# Reshaping a nanobody against a Psychrobacter thioredoxin family protein

A cysteine, the first of the closely spaced pair typical of thioredoxins, marks this binding site. The target is a thioredoxin family protein from Psychrobacter, possibly a single domain of it, and the binder is a nanobody. Every structure here is computed, and every reported gain or loss is an estimate rather than a measurement.

Target sequence: MHNGNNIKALRARIIEASPNLCSAESSDKWWLLGTSGCHLCEIAEQLMVRFQSVQPITYENVDIADFNEDLMMEFATTIPVILTPSKRLDYPFSVMDLQQLLAHN

Starting nanobody: QVQLVESGGGLVQAGGSLRLSCAASGYTDSILTIGWYRQAPGKERELVAGILIGPGITYYADSVKGRFTISRDNAKNTVYLQMNSLKPEDTAVYYCAARGDDEAGDLYWGQGTQVTVSS

In silico complex, binder last:
């Protein structure tokens, strides 16, 4: 996992590239990075929905198709990716990985 | 279970062009991304260009943008890299890579094809 300062800067870069994201309220949400036509992204979202039903997290889908080249090069080969305010988790991941992500946040 | 076979490499003079092909075969469900990496002697393998299949979005490393074009022929399960205005710095082994869109999300690599650009 990346340290919190690097993730904060990464999330700021994503906000610049994705003006549709709600800036102030999104700062506490988990982001699920993915794109249309991505079956892995659908699997990851199903896991997130189940996790959200029993844990106090909020998340938002972020479509990397809107990203600039630098961000696309970063994420196109790794999606689905979960970005919390401080941590990054790349697929594959399990419920236990999500629990650890929440516990260390 | 997915095999990738590159072709089209060779020796070319600076300023010239080459077209690489990557044919995918075997048991393929769907592919999330497919693209090209390269590795020059003494350097790390780097992403050159790719296609995010779902939205059909292409992406390029800064060093090749404007000179290289990636394209896909769905009917043949083949991806092409058109390399124009080649420079000696483009000399490398070029690898095709694909990431599966099944639950495993496995990454598959081709054997590589040598591209040598002489001055």
């Amino acid at each position: 996992m990346h340290n919190g300062n690097n993730i904060k800067a990464l999330r700021a870069r994503i906000i610049e590239a994705s003006p549709n994201l709600c800036s102030a309220e999104s700062s506490d949400k988990w982001w699920l990075l993915g794109t249309s036509g991505c079956h892995l992204c659908e699997i990851a979202e199903q896991l997130m929905v189940r996790f959200q039903s029993v844990q106090p997290i909020t998340y938002e889908n972020v479509d990397i198709a809107d990203f600039n080249e630098d961000l696309m090069m970063e994420f196109a080969t790794t999606i689905p990716v979960i970005l919390t305010p401080s941590k990054r988790l790349d697929y594959p991941f399990s419920v236990m990985d999500l629990q650890q992500l929440l516990a260390h946040n | 279970q997915v095999q990738l076979v590159e072709s089209g490499g060779g020796l070319v003079q600076a300023g010239g062009s080459l077209r690489l092909s990557c044919a995918a075969s075997g048991y393929t469900d769907s592919i999330l991304t497919i693209g090209w990496y390269r590795q020059a002697p003494g350097k790390e393998r780097e992403l050159v260009a790719g296609i995010l299949i779902g939205p059909g979005i292409t992406y390029y490393a800064d060093s090749v943008k404007g000179r290289f074009t990636i394209s896909r022929d769905n009917a043949k399960n083949t991806v092409y890299l058109q390399m124009n205005s080649l420079k000696p710095e483009d000399t490398a082994v070029y690898y095709c890579a694909a990431r599966g869109d099944d639950e495993a999300g496995d990454l598959y690599w081709g054997q590589g094809t040598q591209v040598t650009v002489s001055s």

Numbering is sequential along each chain, not by an antibody scheme. Initially, the binder's CDR1 touches that cysteine, target C38. CDR2 covers target T35, I64, A65, M72, M73 and A76, while CDR3 reaches target H39, L40, I43, T77 to I79 and Y91. Each step makes substitutions in the parent, the best binder so far.

## D to N at position 101, G to S at position 105

Would this pair hurt how the binder sticks to the target? Yes, it is predicted to hurt.

Binder D101 hydrogen-bonds to the backbone of target H39 and L40, whereas neutral N101 bonds to G37 and H39. Binder S105 presses against target L40 and Y91, where glycine only grazed L40. Either substitution could be responsible, and the parent stays.

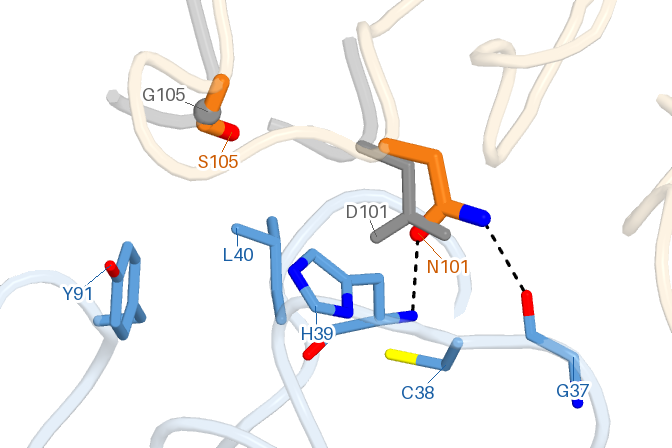
D to N at position 101 and G to S at position 105 beside target G37 to L40 and Y91, with old side chains gray, new ones orange and target residues blue. Dashes in these pictures mark polar contacts in a single prediction; the text follows the consensus of the predictions, so the two can differ.

## G to W at position 54, E to F at position 103

Do these substitutions undermine what the parent does well? Yes, severely, in the prediction.

Binder W54 merely brushes target T35 to G37, and binder P55 loses target A65. Binder F103 repeats the glutamate's contacts with target I43 and Y91. The added aromatic bulk seems to buy little, and neither is kept.

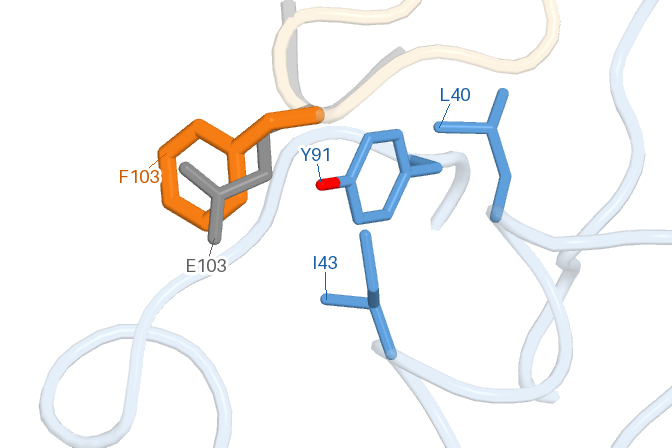
E to F at position 103, with target L40, I43 and Y91.

## Y to T at position 59, R to L at position 99, D to L at position 102, G to Y at position 105

Is this variant predicted to strengthen or weaken binding? To weaken it greatly, so it is dropped.

No reliable bound arrangement emerges. In the parent, binder Y59 covers target M72, M73 and A76, and binder R99 hydrogen-bonds to the backbone of target T77 to I79. Threonine is much smaller than tyrosine and leucine's side chain cannot hydrogen-bond, so both anchors are plausibly lost.

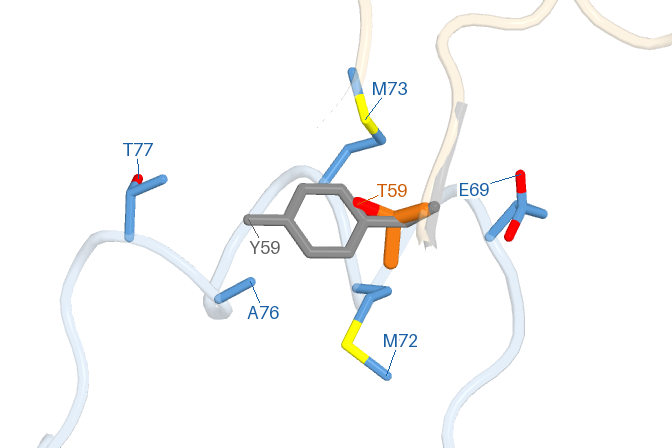
Y to T at position 59, overlaid on the parent's pose, near target M72, M73 and A76.

## G to S at position 54, I to F at position 57

Does this pair make a weaker binder? Yes, a much weaker one is predicted.

Binder F57 adds target M72 to the existing A65 contact, while S54 only skims the target loop. Meanwhile binder L52 loses target T35 and binder P55 loses A65, suggesting that CDR2 sits less well. The parent stands.

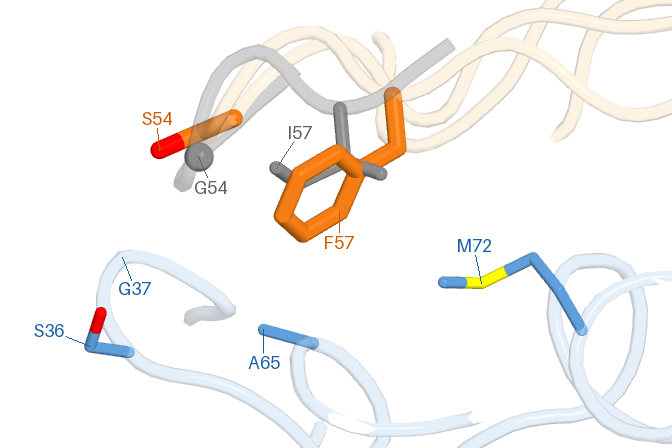
I to F at position 57 and G to S at position 54, with target S36, G37, A65 and M72.

## D to S at position 29, G to P at position 54, I to R at position 57, D to T at position 102

Does this set improve or worsen binding? It is predicted to improve it, and becomes the parent.

Where isoleucine simply rested on target A65, binder R57 hydrogen-bonds to the backbone of A65 and F67, lies against M72 and forms a salt bridge with E69. Binder K65 gives up its own bridge to E69. Binder P54 settles on target G37 and may stiffen CDR2, while S29 and T102 make little or no contact. Arginine suits this acidic, carbonyl-lined patch, although its contribution is not isolated.

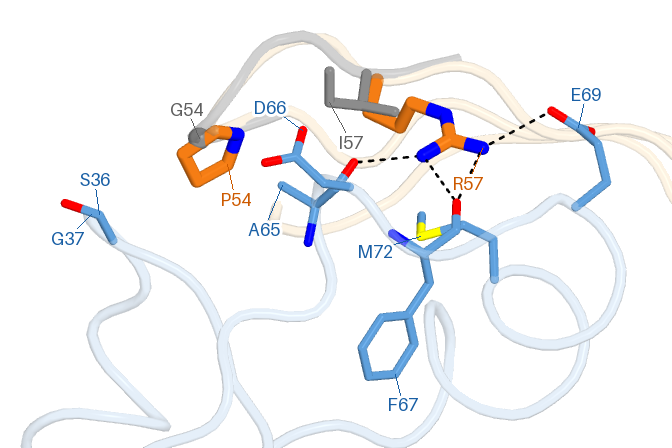
I to R at position 57 and G to P at position 54, with target G37, A65, F67, E69 and M72.

## P to L at position 54, R to K at position 99

Would these substitutions loosen the binder's hold? Yes, they are expected to, and neither is kept.

Binder L54 still touches target G37. Binder K99 bonds to the backbone of target T77 but loses arginine's bond to I79. Charge alone may not suffice here, since arginine's forked tip can span backbone groups that lysine cannot.

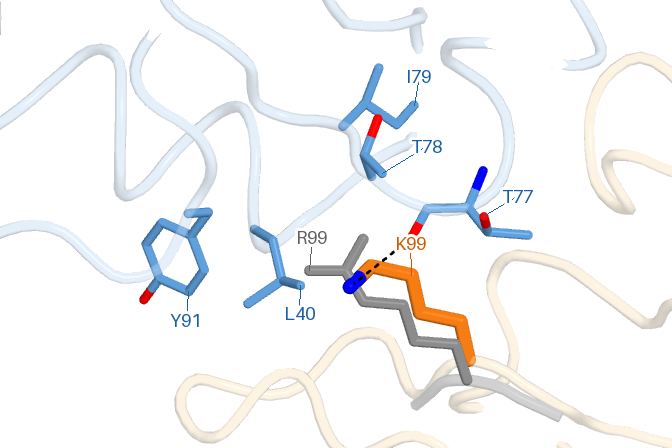
R to K at position 99, with target T77, T78 and I79.

## R to K at position 57, E to P at position 103

Does this pair undermine the parent's fit? Yes, the prediction is poorer, and the parent remains.

Binder K57 preserves the backbone bonds to target A65 and F67 but loses the E69 salt bridge. Binder P103 retains the backbone bond to target Y91 and touches I43. The missing bridge is a plausible cause, though proline could also strain CDR3.

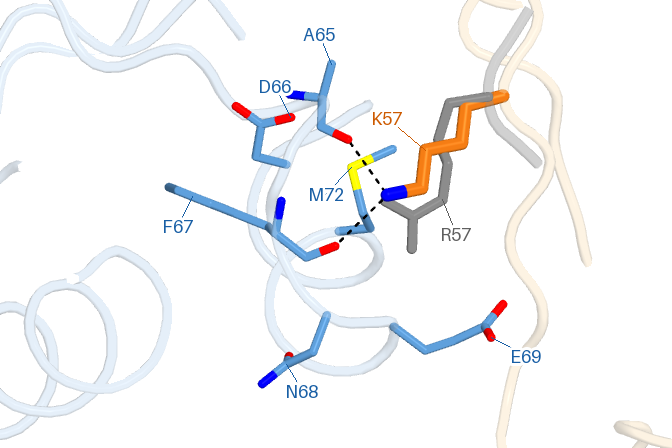
R to K at position 57, with target A65, F67, E69 and M72.

## P to I at position 55, D to N at position 101

Is this variant predicted to strengthen or weaken binding? To strengthen it, making it the new parent.

Binder I55 rests on target A65 as proline did, and N101 again shifts its backbone bonds to target G37 and H39. Nearby packing rearranges: binder L32 trades target I79 for L40, L52 trades M72 for I79, and Y59 gains T77. The same asparagine appeared in the first, losing step, so its partner substitution or the parent evidently matters.

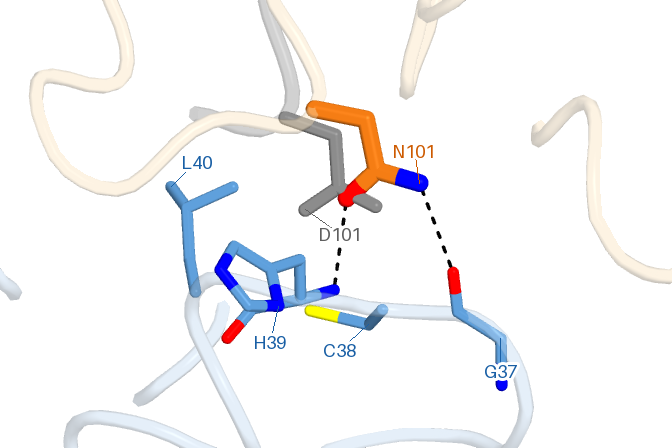
D to N at position 101, with target G37, C38, H39 and L40.

## R to M at position 57, R to L at position 99, N to W at position 101, T to L at position 102

Do these substitutions make a weaker binder? Yes, far weaker by prediction, and they are discarded.

The model finds no convincing placement. Binder R57, R99 and N101 all hydrogen-bonded to the target backbone, and their hydrophobic replacements probably leave those groups unsatisfied.

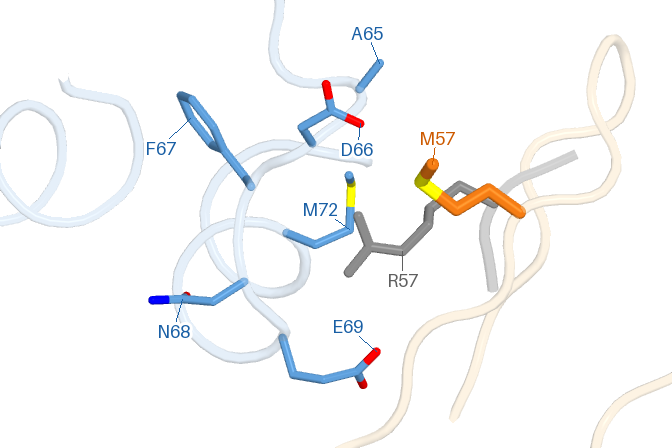
R to M at position 57, overlaid on the parent's pose, near target A65, F67 and E69.

## R to S at position 57, T to H at position 58, R to T at position 99, G to I at position 100

Does this combination improve or worsen binding? It is predicted to worsen it sharply, so the parent stays.

Again the bound pose is uncertain. Binder T58 and G100 had only marginal contacts, but both arginines reached the target backbone. Serine and threonine, though polar, are probably too short to do so.

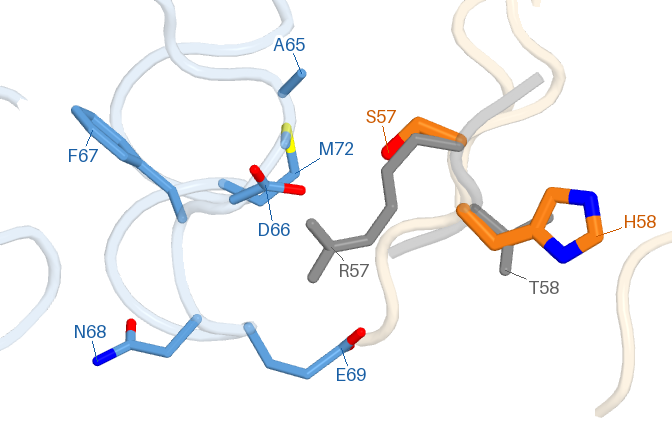
R to S at position 57 and T to H at position 58, overlaid on the parent's pose, near target A65, F67 and E69.

## T to D at position 33, G to P at position 105

Would this pair hurt the binder's grip? Yes, a large loss is predicted, and it is set aside.

Binder D33 only grazes target A76 and T77, as threonine did. Binder P105 gains packing on target L40 and Y91, while binder L32 loses L40 and Y59 loses T77. The contacts do not clearly explain so large a drop.

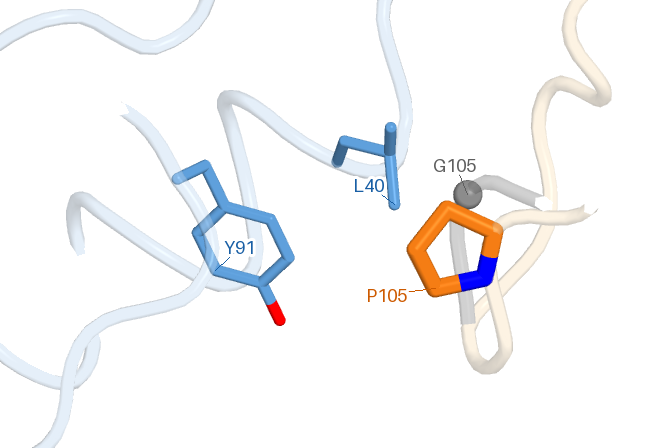
G to P at position 105, with target L40 and Y91.

## T to I at position 33, G to W at position 100

Do these substitutions undermine the parent? Yes, heavily, according to the model, so neither carries forward.

Binder I33 gains packing on target M73 and A76, but W100 finds no stable contact, and binder Y59 loses target M72. Replacing a flexible glycine with tryptophan may distort CDR3.

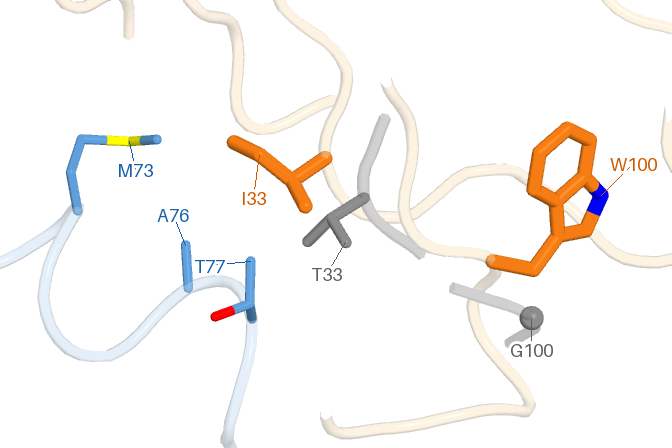
T to I at position 33 and G to W at position 100, with target M73, A76 and T77.

## P to Y at position 54, N to L at position 101

Is this variant predicted to strengthen or weaken binding? To weaken it, leaving the parent in place.

Binder Y54 touches target S36 as well as G37. Binder L101, however, cannot reproduce asparagine's bonds to the backbone of target G37 and H39, and has no lasting contact. That loss may outweigh the extra packing.

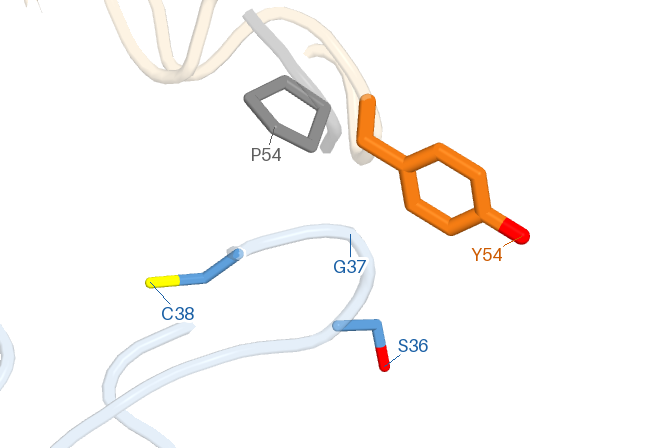
P to Y at position 54, with target S36, G37 and C38.

## L to K at position 52, I to V at position 55

Does this pair make a weaker binder? Yes, predicted binding falls steeply, and the pair is rejected.

No dependable pose results. Binder L52 nestled among target T35, I64 and I79, a largely hydrophobic spot where a charge is probably costly. Valine at binder position 55, facing target A65, looks the milder substitution.

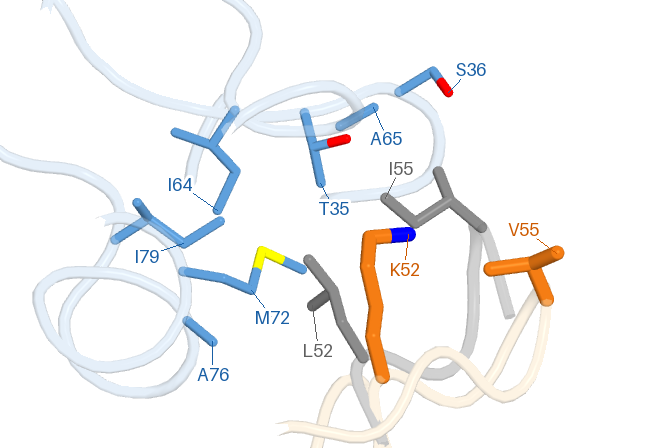
L to K at position 52 and I to V at position 55, with target T35, I64, A65 and I79.

## L to Q at position 52, Y to R at position 59, R to A at position 99, N to Q at position 101

Does this set improve or worsen binding? It is expected to worsen it greatly, and is not kept.

The binder cannot be placed with confidence. Polar groups replace binder L52 and Y59 on hydrophobic target surfaces, and alanine cannot make R99's hydrogen bonds. Any of these could contribute.

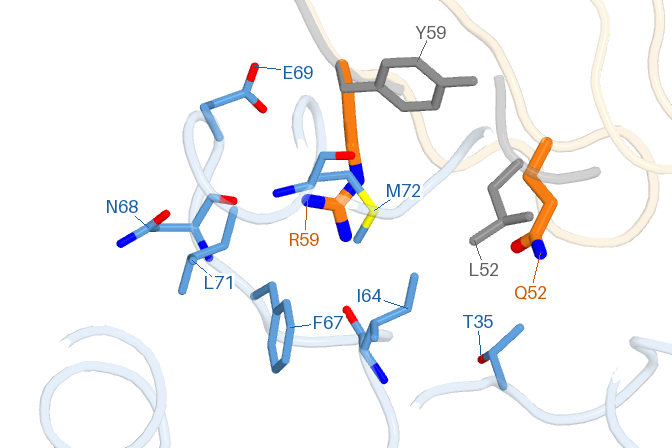
Y to R at position 59 and L to Q at position 52, overlaid on the parent's pose, near target T35, I64 and M72.

## Y to L at position 59, G to Y at position 105

Would these substitutions hurt binding? Yes, they are predicted to hurt badly, and the parent stands.

Binder L59 keeps target M72 and M73 but no longer reaches A76 or T77. Binder Y105 meets target Y91 and P92, while binder E103 loses its backbone bond to Y91. Reduced coverage and a displaced CDR3 are both plausible causes.

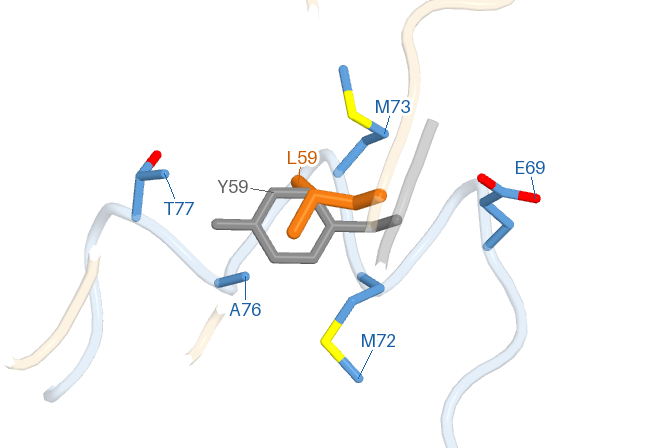
Y to L at position 59, with target M72, M73, A76 and T77.

## The resulting design

The best design carries S29, P54, I55, R57, N101 and T102, from the fifth and eighth steps. It is predicted to bind far better than the start, with a confidently modelled interface.

Final nanobody: QVQLVESGGGLVQAGGSLRLSCAASGYTSSILTIGWYRQAPGKERELVAGILIPIGRTYYADSVKGRFTISRDNAKNTVYLQMNSLKPEDTAVYYCAARGNTEAGDLYWGQGTQVTVSS

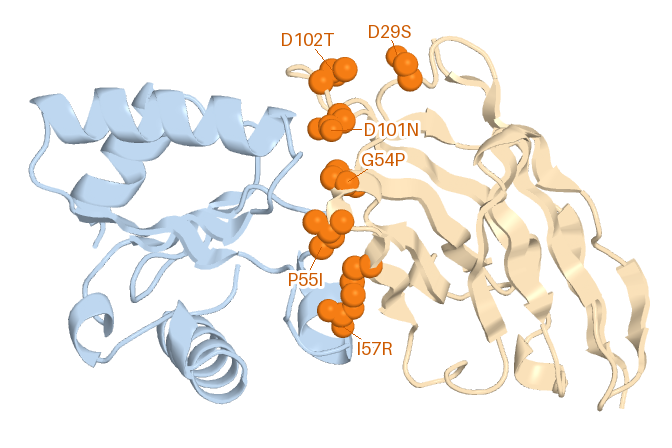
The final complex, with the target pale blue, the binder pale orange and side chains differing from the start as orange spheres.

## What this target wants

The predictions favor a hydrophobic core with well-placed hydrogen bonds around it. Binder position 52 suits leucine against target T35, I64 and I79, and position 59 suits a broad aromatic ring across target M72, M73, A76 and T77. Binder L32, P54 and I55 add packing on target C38, G37 and A65 respectively.

Arginine is favored at binder position 57, for target E69 and the neighboring backbone, and at 99, for the backbone of target T77 and I79. Position 101 suits a short polar side chain beside target H39.

The predictions discourage shortening either arginine, putting polar groups at binder position 52, or replacing the glycines at 100 and 105, even when new contacts appear. Because substitutions always came in groups, these preferences remain inferences.